The target is phosphopantetheine adenylyltransferase from Gammaproteobacteria: MSTKAIYPGTFDPITNGHIDIVTRAASMFDKVVLAIAASPSKKPMFSLDERIALAEQATAHLVNVEVIGFQ

Starting antibody Fv, with heavy (HC) and light (LC) chains each numbered sequentially: VH: EVQLVQSGAEVKKPGASVKVSCKASGYTSDDDLMHWVRQAPGQGLEWIGGILFQIGDEVYRRKFQGRVTMTADTSTSTVYMELSSLRSEDTAVYYCARHDGFLYTYVWGQGTLVTVSS VL: DVQVTQSPSSLSASVGDRVTITCRSSQSMSEDEEGKAMSWYLHKPGKAPQLLIYEIKTRASGVPDRFSGSGSGTDFTLTISSLQPEDFATYYCMQLFLTIITFGQGTKVEIK

Co-folded model of the target and the binder:
């Protein structure tokens, strides 16, 4: 029976600490969703699109990780 | 202050389905999960799953996969949990819970008793 | 899958006693690791669970200082330094990993 995990956050940008957690989750679950919040009130340094692209690049070696953005 | 109000008690027969609602009021964060937890008589607390409120994306504990569906209605700040193919061991109090705006602290609903009996 | 094992399953104690409850996780945890947390809850029949300790050792707002949490790695402890009449309840540790919650089996603290 497959399970999914969701890792929500701002990820501005994704750090090596975040990647370590996502990597461990990817070994434990069939799918991991890295859910990046727009978070305008936190005034992020990078745009939502930039944060998604950086996270996708950083997790590209993990076949069961999907990066999504949300408002 | 966030408050969670759940729908009323339900009595169901084996094989039926039940849908429990949980309405949030006050300030809420759109980037946190609404969790569902149950306690059967004489048993401990058991996590069922959760739904990321804003996008309706859900995670379920393996034992409930295939029998549980969670949905969110952002216009009413309400989350629903539907459990199908009910059995007597599904008799429990069902709680919703979510972050109270910070870290790992949670606000809990009042609980909903679901009784499954022939 | 993450396992969280709580002990003892029950204990009997008197008002004023020091009580210690332990949890072991199959997954190593640290208070400085993002995405992981260990919390302690109190639960009484007919009531929603009440948060006591979060992030291993931080007391929730309004929780008396007789409650303390400690631990690292796989082993975690809730201590009640001087048990009060309102403390007779069932206690649960709860591990959060990302969005996944795992409860310990519970410890029922009964009046002696």
């Amino acid at each position: 029976m497959s399970t999914k995990a969701i890792y929500p956050g701002t990820f501005d940008p994704i750090t090596n600490g975040h990647i370590d957690i996502v990597t461990r989750a990817a070994s434990m679950f069939d799918k991991v969703v890295l859910a990046i919040a727009a978070s305008p009130s936190k005034k992020p340094m990078f745009s939502l699109d930039e944060r998604i692209a950086l996270a996708e690049q950083a997790t590209a070696h993990l076949v069961n990780v999907e990066v999504i953005g949300f408002q | 202050e966030v408050q969670l109000v759940q729908s009323g008690a339900e009595v169901k027969k084996p094989g039926a389905s039940v849908k429990v609602s949980c309405k949030a009021s006050g300030y809420t964060s759109d980037d946190d999960l609404m969790h569902w937890v149950r306690q059967a008589p004489g048993q401990g607390l058991e996590w069922i799953g959760g739904i990321l409120f804003q996008i309706g994306d859900e995670v379920y504990r393996r034992k409930f996969q295939g029998r549980v569906t969670m949905t969110a209605d952002t216009s009413t700040s309400t989350v629903y949990m539907e459990l199908s193919s009910l059995r007597s061991e599904d008799t429990a109090v069902y709680y919703c819970a979510r972050h109270d705006g910070f870290l790992y602290t949670y606000v809990w609903g009042q609980g909903t008793l679901v009784t499954v009996s022939s | 899958d993450v396992q969280v094992t709580q002990s003892p399953s029950s204990l009997s104690a008197s008002v004023g006693d020091r009580v210690t409850i332990t949890c072991r996780s199959s997954q190593s945890m640290s208070e400085d690791e993002e995405g992981k947390a260990m919390s302690w809850y109190l639960h009484k029949p007919g009531k929603a669970p009440q948060l006591l300790i979060y992030e291993i050792k931080t007391r929730a707002s309004g929780v008396p200082d007789r409650f303390s949490g400690s631990g690292s790695g796989t082993d975690f402890t809730l201590t009640i330094s001087s048990l009060q009449p309102e403390d007779f309840a069932t206690y649960y540790c709860m591990q959060l990993f990302l969005t996944i919650i795992t409860f310990g089996q519970g410890t029922k603290v009964e009046i002696k």

All structures and binding outcomes here are computed predictions, not laboratory measurements.

Round 1 makes LC I100L in CDR-L3, and predicted binding is about the same. The isoleucine rests against F29 in a target loop, whereas leucine makes no lasting contact. That contact seems to contribute little, and the starting design remains the parent.

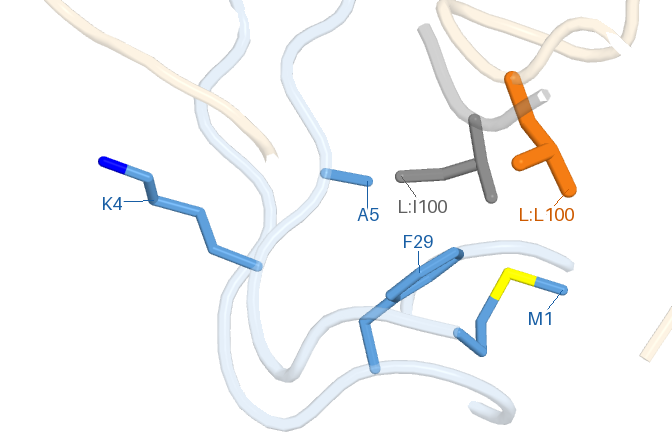
LC I100L, with the old side chain in gray, the new one in orange and target M1, K4, A5 and F29 in blue. Throughout, dashed lines are the polar contacts of just the one model drawn; the description keeps to bonds found in a majority of the models.

Round 2, LC G35W in CDR-L1, is about as likely to bind as the parent, by the model. Glycine only grazes target I21, while tryptophan lies against Y7, I21 and R24. The added packing brings no evident benefit, and glycine stays.

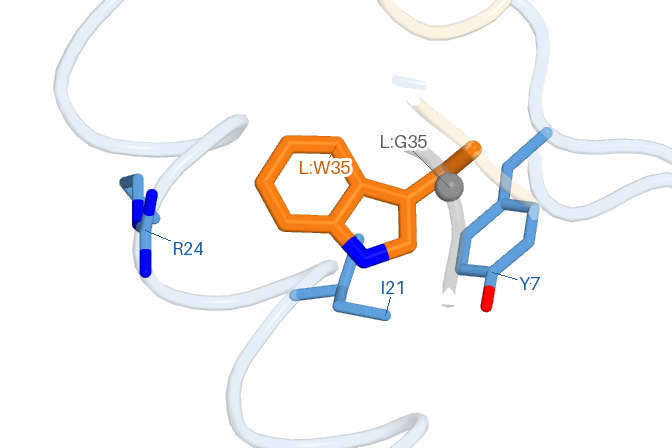
LC G35W beside target Y7, I21 and R24.

Round 3 tries LC T99N in CDR-L3, leaving predicted binding essentially unchanged. Threonine touches I6 on a target strand and hydrogen-bonds to its backbone. Asparagine does both and adds a backbone-to-backbone bond. It appears to be a comparable polar substitute and is not adopted.

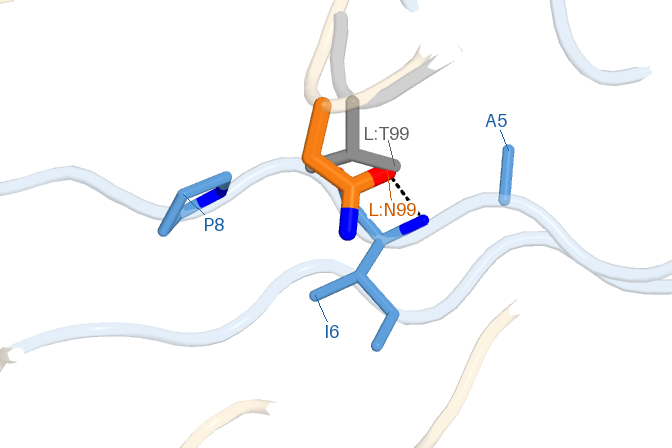
LC T99N with target A5, I6 and P8.

In round 4, LC F97N in CDR-L3 is expected to be a weaker binder. Phenylalanine covers a hydrophobic target patch formed by helix residues I21, A25 and M28 and loop residue F29. With asparagine, the model cannot place the binder reliably. A small polar group is probably a poor match for this surface, and the parent stands.

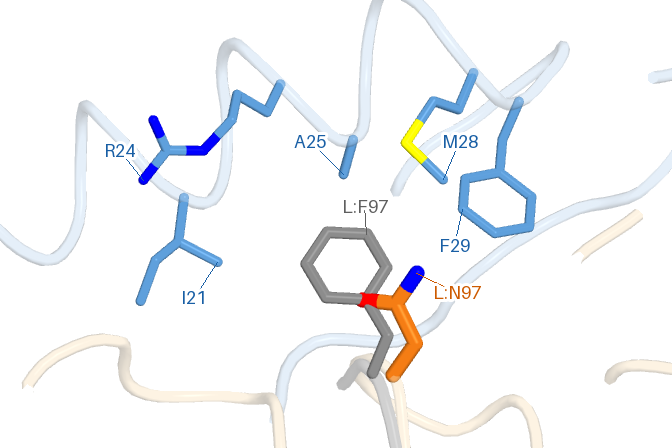
LC F97N with target I21, R24, A25, M28 and F29.

Round 5 introduces LC K36N in CDR-L1, and predicted binding is much stronger. Lysine presses against R24 on the target helix, putting two positive charges together; neutral asparagine only brushes it. Elsewhere, the LC S28 backbone gains a hydrogen bond to target R24, and HC F102 meets target P8. Relief of charge repulsion is the likely cause, perhaps letting the loop settle around the arginine. This variant becomes the parent.

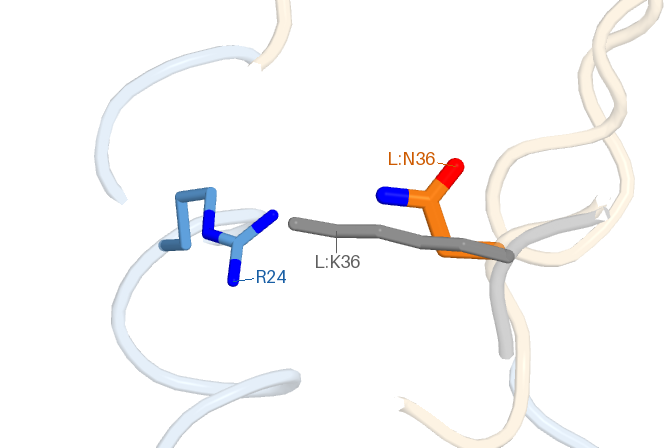
LC K36N next to target R24.

Round 6, LC T99V, makes little difference to predicted binding. Valine swaps threonine's hydroxyl for a methyl, giving up the hydrogen bond to the target I6 backbone while touching I6 and P8. LC L98 also reaches target I6, but HC L52 loses target P8 and HC V59 loses target A5. The gains and losses may cancel, and the mutation is not kept.

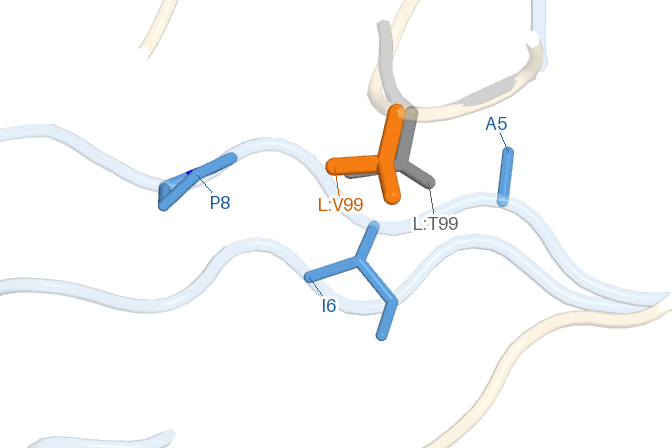
LC T99V alongside target A5, I6 and P8.

With LC T99L in round 7, the design is less likely to bind, by the model. Leucine also touches target I6 and P8 without the hydrogen bond. The HC Y60 backbone gains a bond to target S2 and LC D1 meets target M1, while LC F97 loses target R24. Since valine loses the same hydrogen bond at no clear cost, leucine's extra bulk is the more plausible problem. The parent is retained.

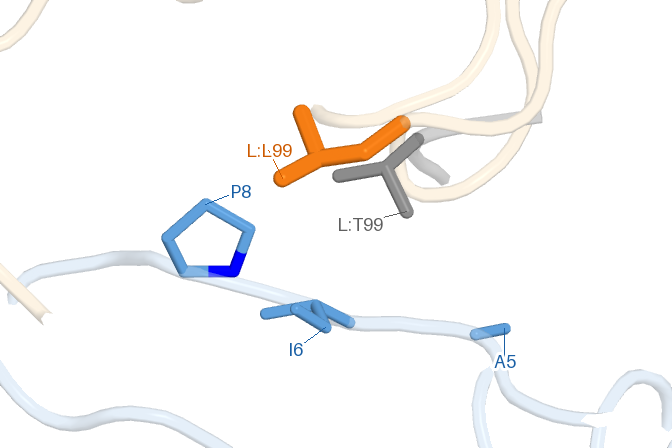
LC T99L near target A5, I6 and P8.

Round 8 makes LC L98W in CDR-L3, and predicted binding is far weaker. Leucine sits against Y7 on the target strand and I21 on the helix. The tryptophan variant has no dependable modelled arrangement, so its contacts are unknown. The large ring probably does not fit between strand and helix, and the mutation is dropped.

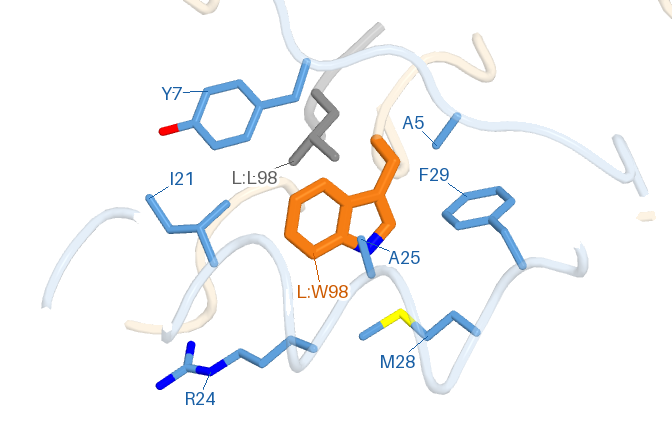
LC L98W with target A5, Y7, I21, R24, A25, M28 and F29.

Round 9, HC V59F in CDR-H2, is expected to give a weaker binder. Valine lies against target strand residues A5 and I6. Phenylalanine keeps only I6, and HC L52 loses target P8. The ring may keep CDR-H2 from lying close along the strand, so valine stays.

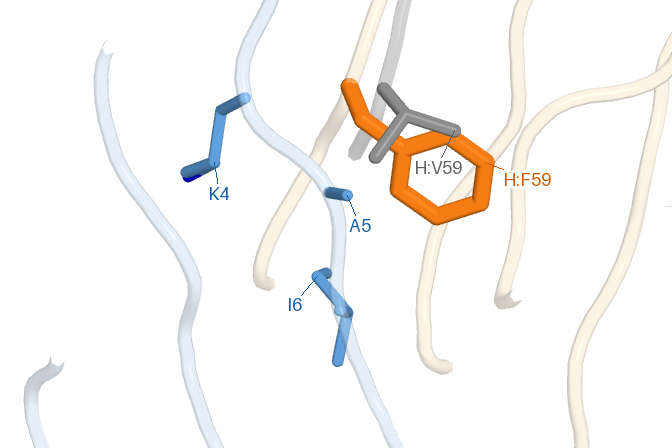
HC V59F beside target K4, A5 and I6.

Round 10 tries HC V59W, and predicted binding is weaker than the parent's. Tryptophan likewise keeps target I6 and loses A5, while target P8 loses HC L52 and gains LC T99. The two aromatic substitutions suggest that this site suits a compact side chain. The parent is unchanged.

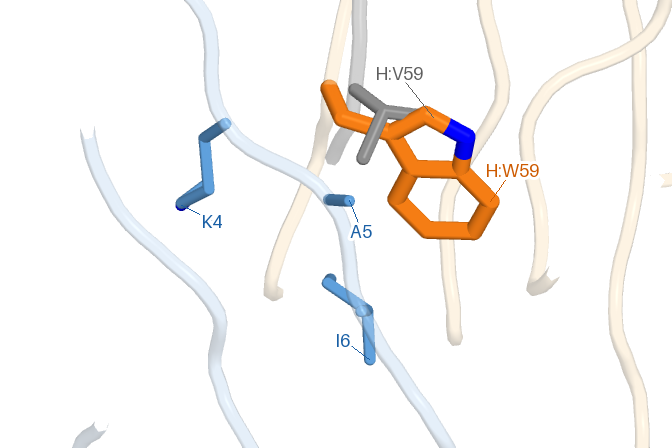
HC V59W with target K4, A5 and I6.

In round 11, LC L98V is more likely to bind, by the model. Of leucine's contacts with target Y7 and I21, valine retains only Y7, but neighboring LC T99 gains a backbone-to-backbone hydrogen bond with target I6. A shorter, beta-branched residue may help the loop align with the strand, which would also fit the result for bulky tryptophan. The mutation joins LC K36N in the parent.

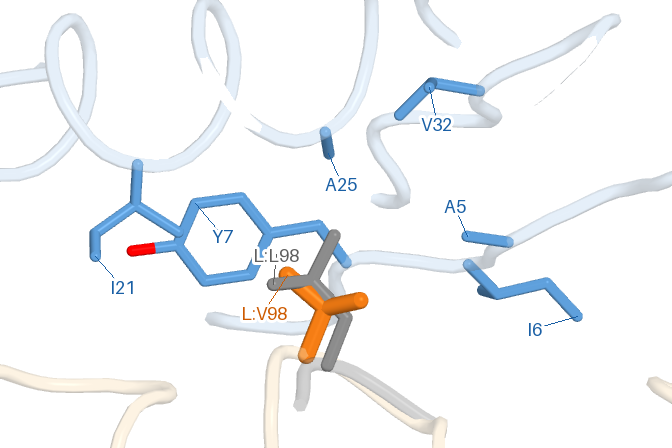
LC L98V among target A5, I6, Y7, I21, A25 and V32.

Round 12 introduces LC T99S, which is expected to make a stronger binder. Serine preserves threonine's hydrogen bonds and packing with target I6 and gives up the contact with P8. No new contact explains the gain, though removing a methyl while keeping the hydroxyl may ease a tight fit against the strand. This variant is the new parent.

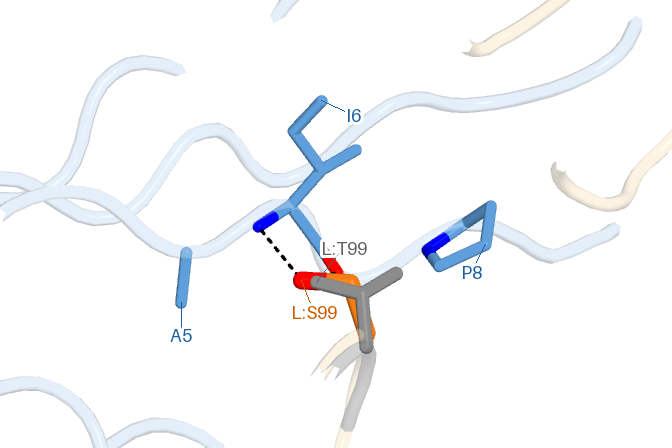
LC T99S beside target A5, I6 and P8.

Round 13, LC F97I, is much less likely to bind, by the model. Phenylalanine spans target I21, R24, A25, M28 and F29, whereas isoleucine scarcely reaches M28. Target R24 also loses its hydrogen bond with LC Q27 and its salt bridge with LC E33, and LC D1 leaves target M1. New contacts from LC V98 to target A5 and I6 do not compensate. Hydrophobicity alone appears insufficient without the ring's reach and flat face, and phenylalanine stays.

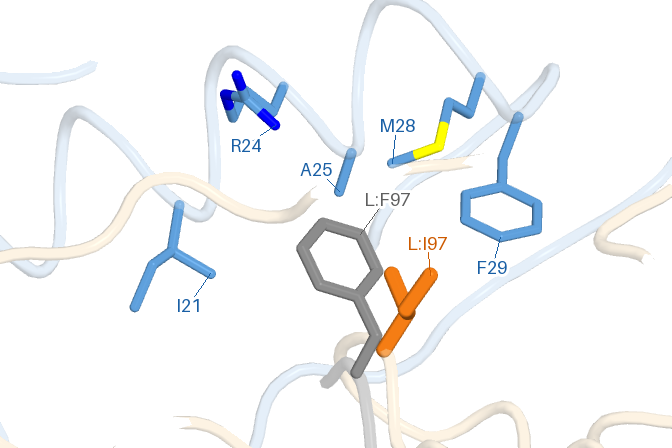
LC F97I with target I21, R24, A25, M28 and F29.

Round 14 makes LC I100F, and predicted binding is weaker. In this parent, isoleucine touches target M1 and F29; phenylalanine keeps only F29. LC Q27 loses target M28, although LC E33 gains target I21. Given that leucine is tolerated in round 1, the larger ring may be nudging nearby residues out of place. The mutation is not carried forward.

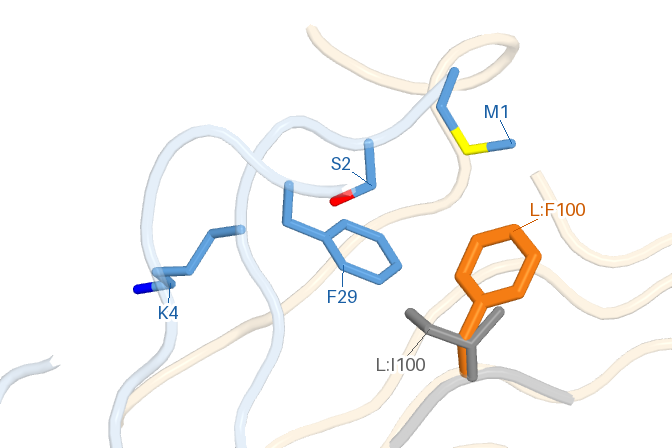
LC I100F near target M1, S2, K4 and F29.

Round 15, HC E58S in CDR-H2, is expected to bind about as well as the parent. Both residues hydrogen-bond to target K4 through their own backbone, which probably explains why the side chain matters little. Glutamate is retained.

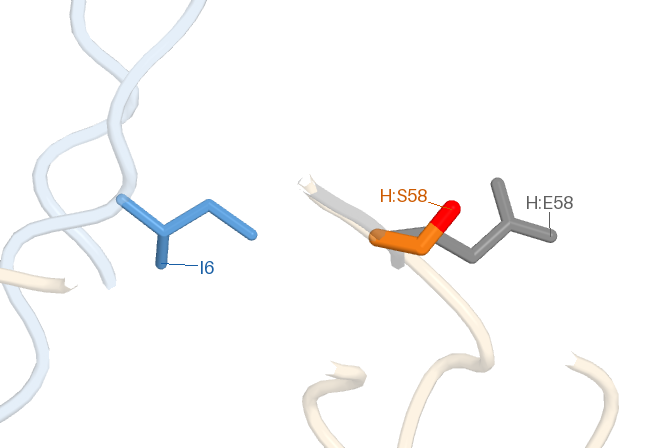
HC E58S shown with target I6.

Round 16 tries LC E34Y in CDR-L1, with no clear change in predicted binding. Both residues touch target H18 and use their backbone to bond to Y7. Tyrosine loses glutamate's hydrogen bond to H18, but adds one to the target P8 backbone and lies against Y7, P8, G9 and F11. The exchange seems roughly even, and the parent stays.

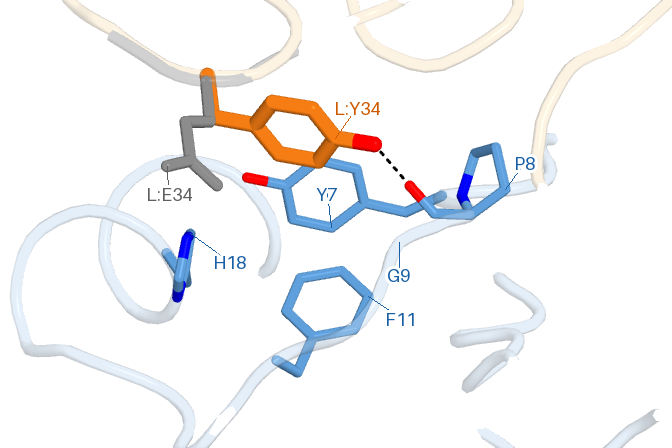
LC E34Y with target Y7, P8, G9, F11 and H18.

The best design carries LC K36N, L98V and T99S. It is expected to be a much stronger binder than the start, and its interface is modelled with confidence.

Final sequence: VH: EVQLVQSGAEVKKPGASVKVSCKASGYTSDDDLMHWVRQAPGQGLEWIGGILFQIGDEVYRRKFQGRVTMTADTSTSTVYMELSSLRSEDTAVYYCARHDGFLYTYVWGQGTLVTVSS VL: DVQVTQSPSSLSASVGDRVTITCRSSQSMSEDEEGNAMSWYLHKPGKAPQLLIYEIKTRASGVPDRFSGSGSGTDFTLTISSLQPEDFATYYCMQLFVSIITFGQGTKVEIK

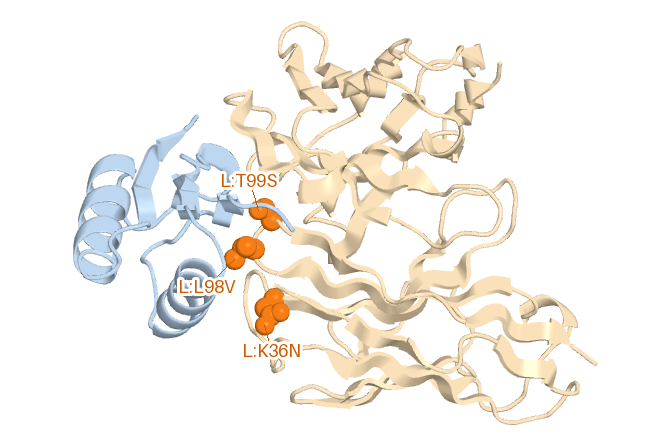
The whole final complex, with the target in pale blue, the binder in pale orange and the side chains that differ from the start as orange spheres.

The predictions favor a binder that covers the target's hydrophobic helix face and lies close along its K4 to P8 strand. On the helix, they favor an aromatic ring at LC 97, where phenylalanine spans target I21, R24, A25, M28 and F29 and neither asparagine nor isoleucine replaces it. Near target R24, they prefer neutral asparagine to lysine at LC 36. In the final model, that arginine is met by hydrogen bonds from LC Q27 and S28 and a salt bridge from LC E33.

Along the strand, the predictions favor compact side chains: valine at LC 98 against target Y7, serine at LC 99 bonded to the target I6 backbone, and valine at HC 59 against target K4, A5 and I6. The modelled interface also includes HC L52, Q54 and I55 around target F70, and salt bridges from HC D57 to target K4 and HC D31 to target K42, although no round tests these.

The things to avoid, by the model, are a positive charge beside target R24, loss of the ring at LC 97, leucine at LC 99, and bulky aromatics at HC 59, LC 98 or LC 100. The aromatics tried at LC 34 and 35 are tolerated, but their extra contacts do not strengthen predicted binding.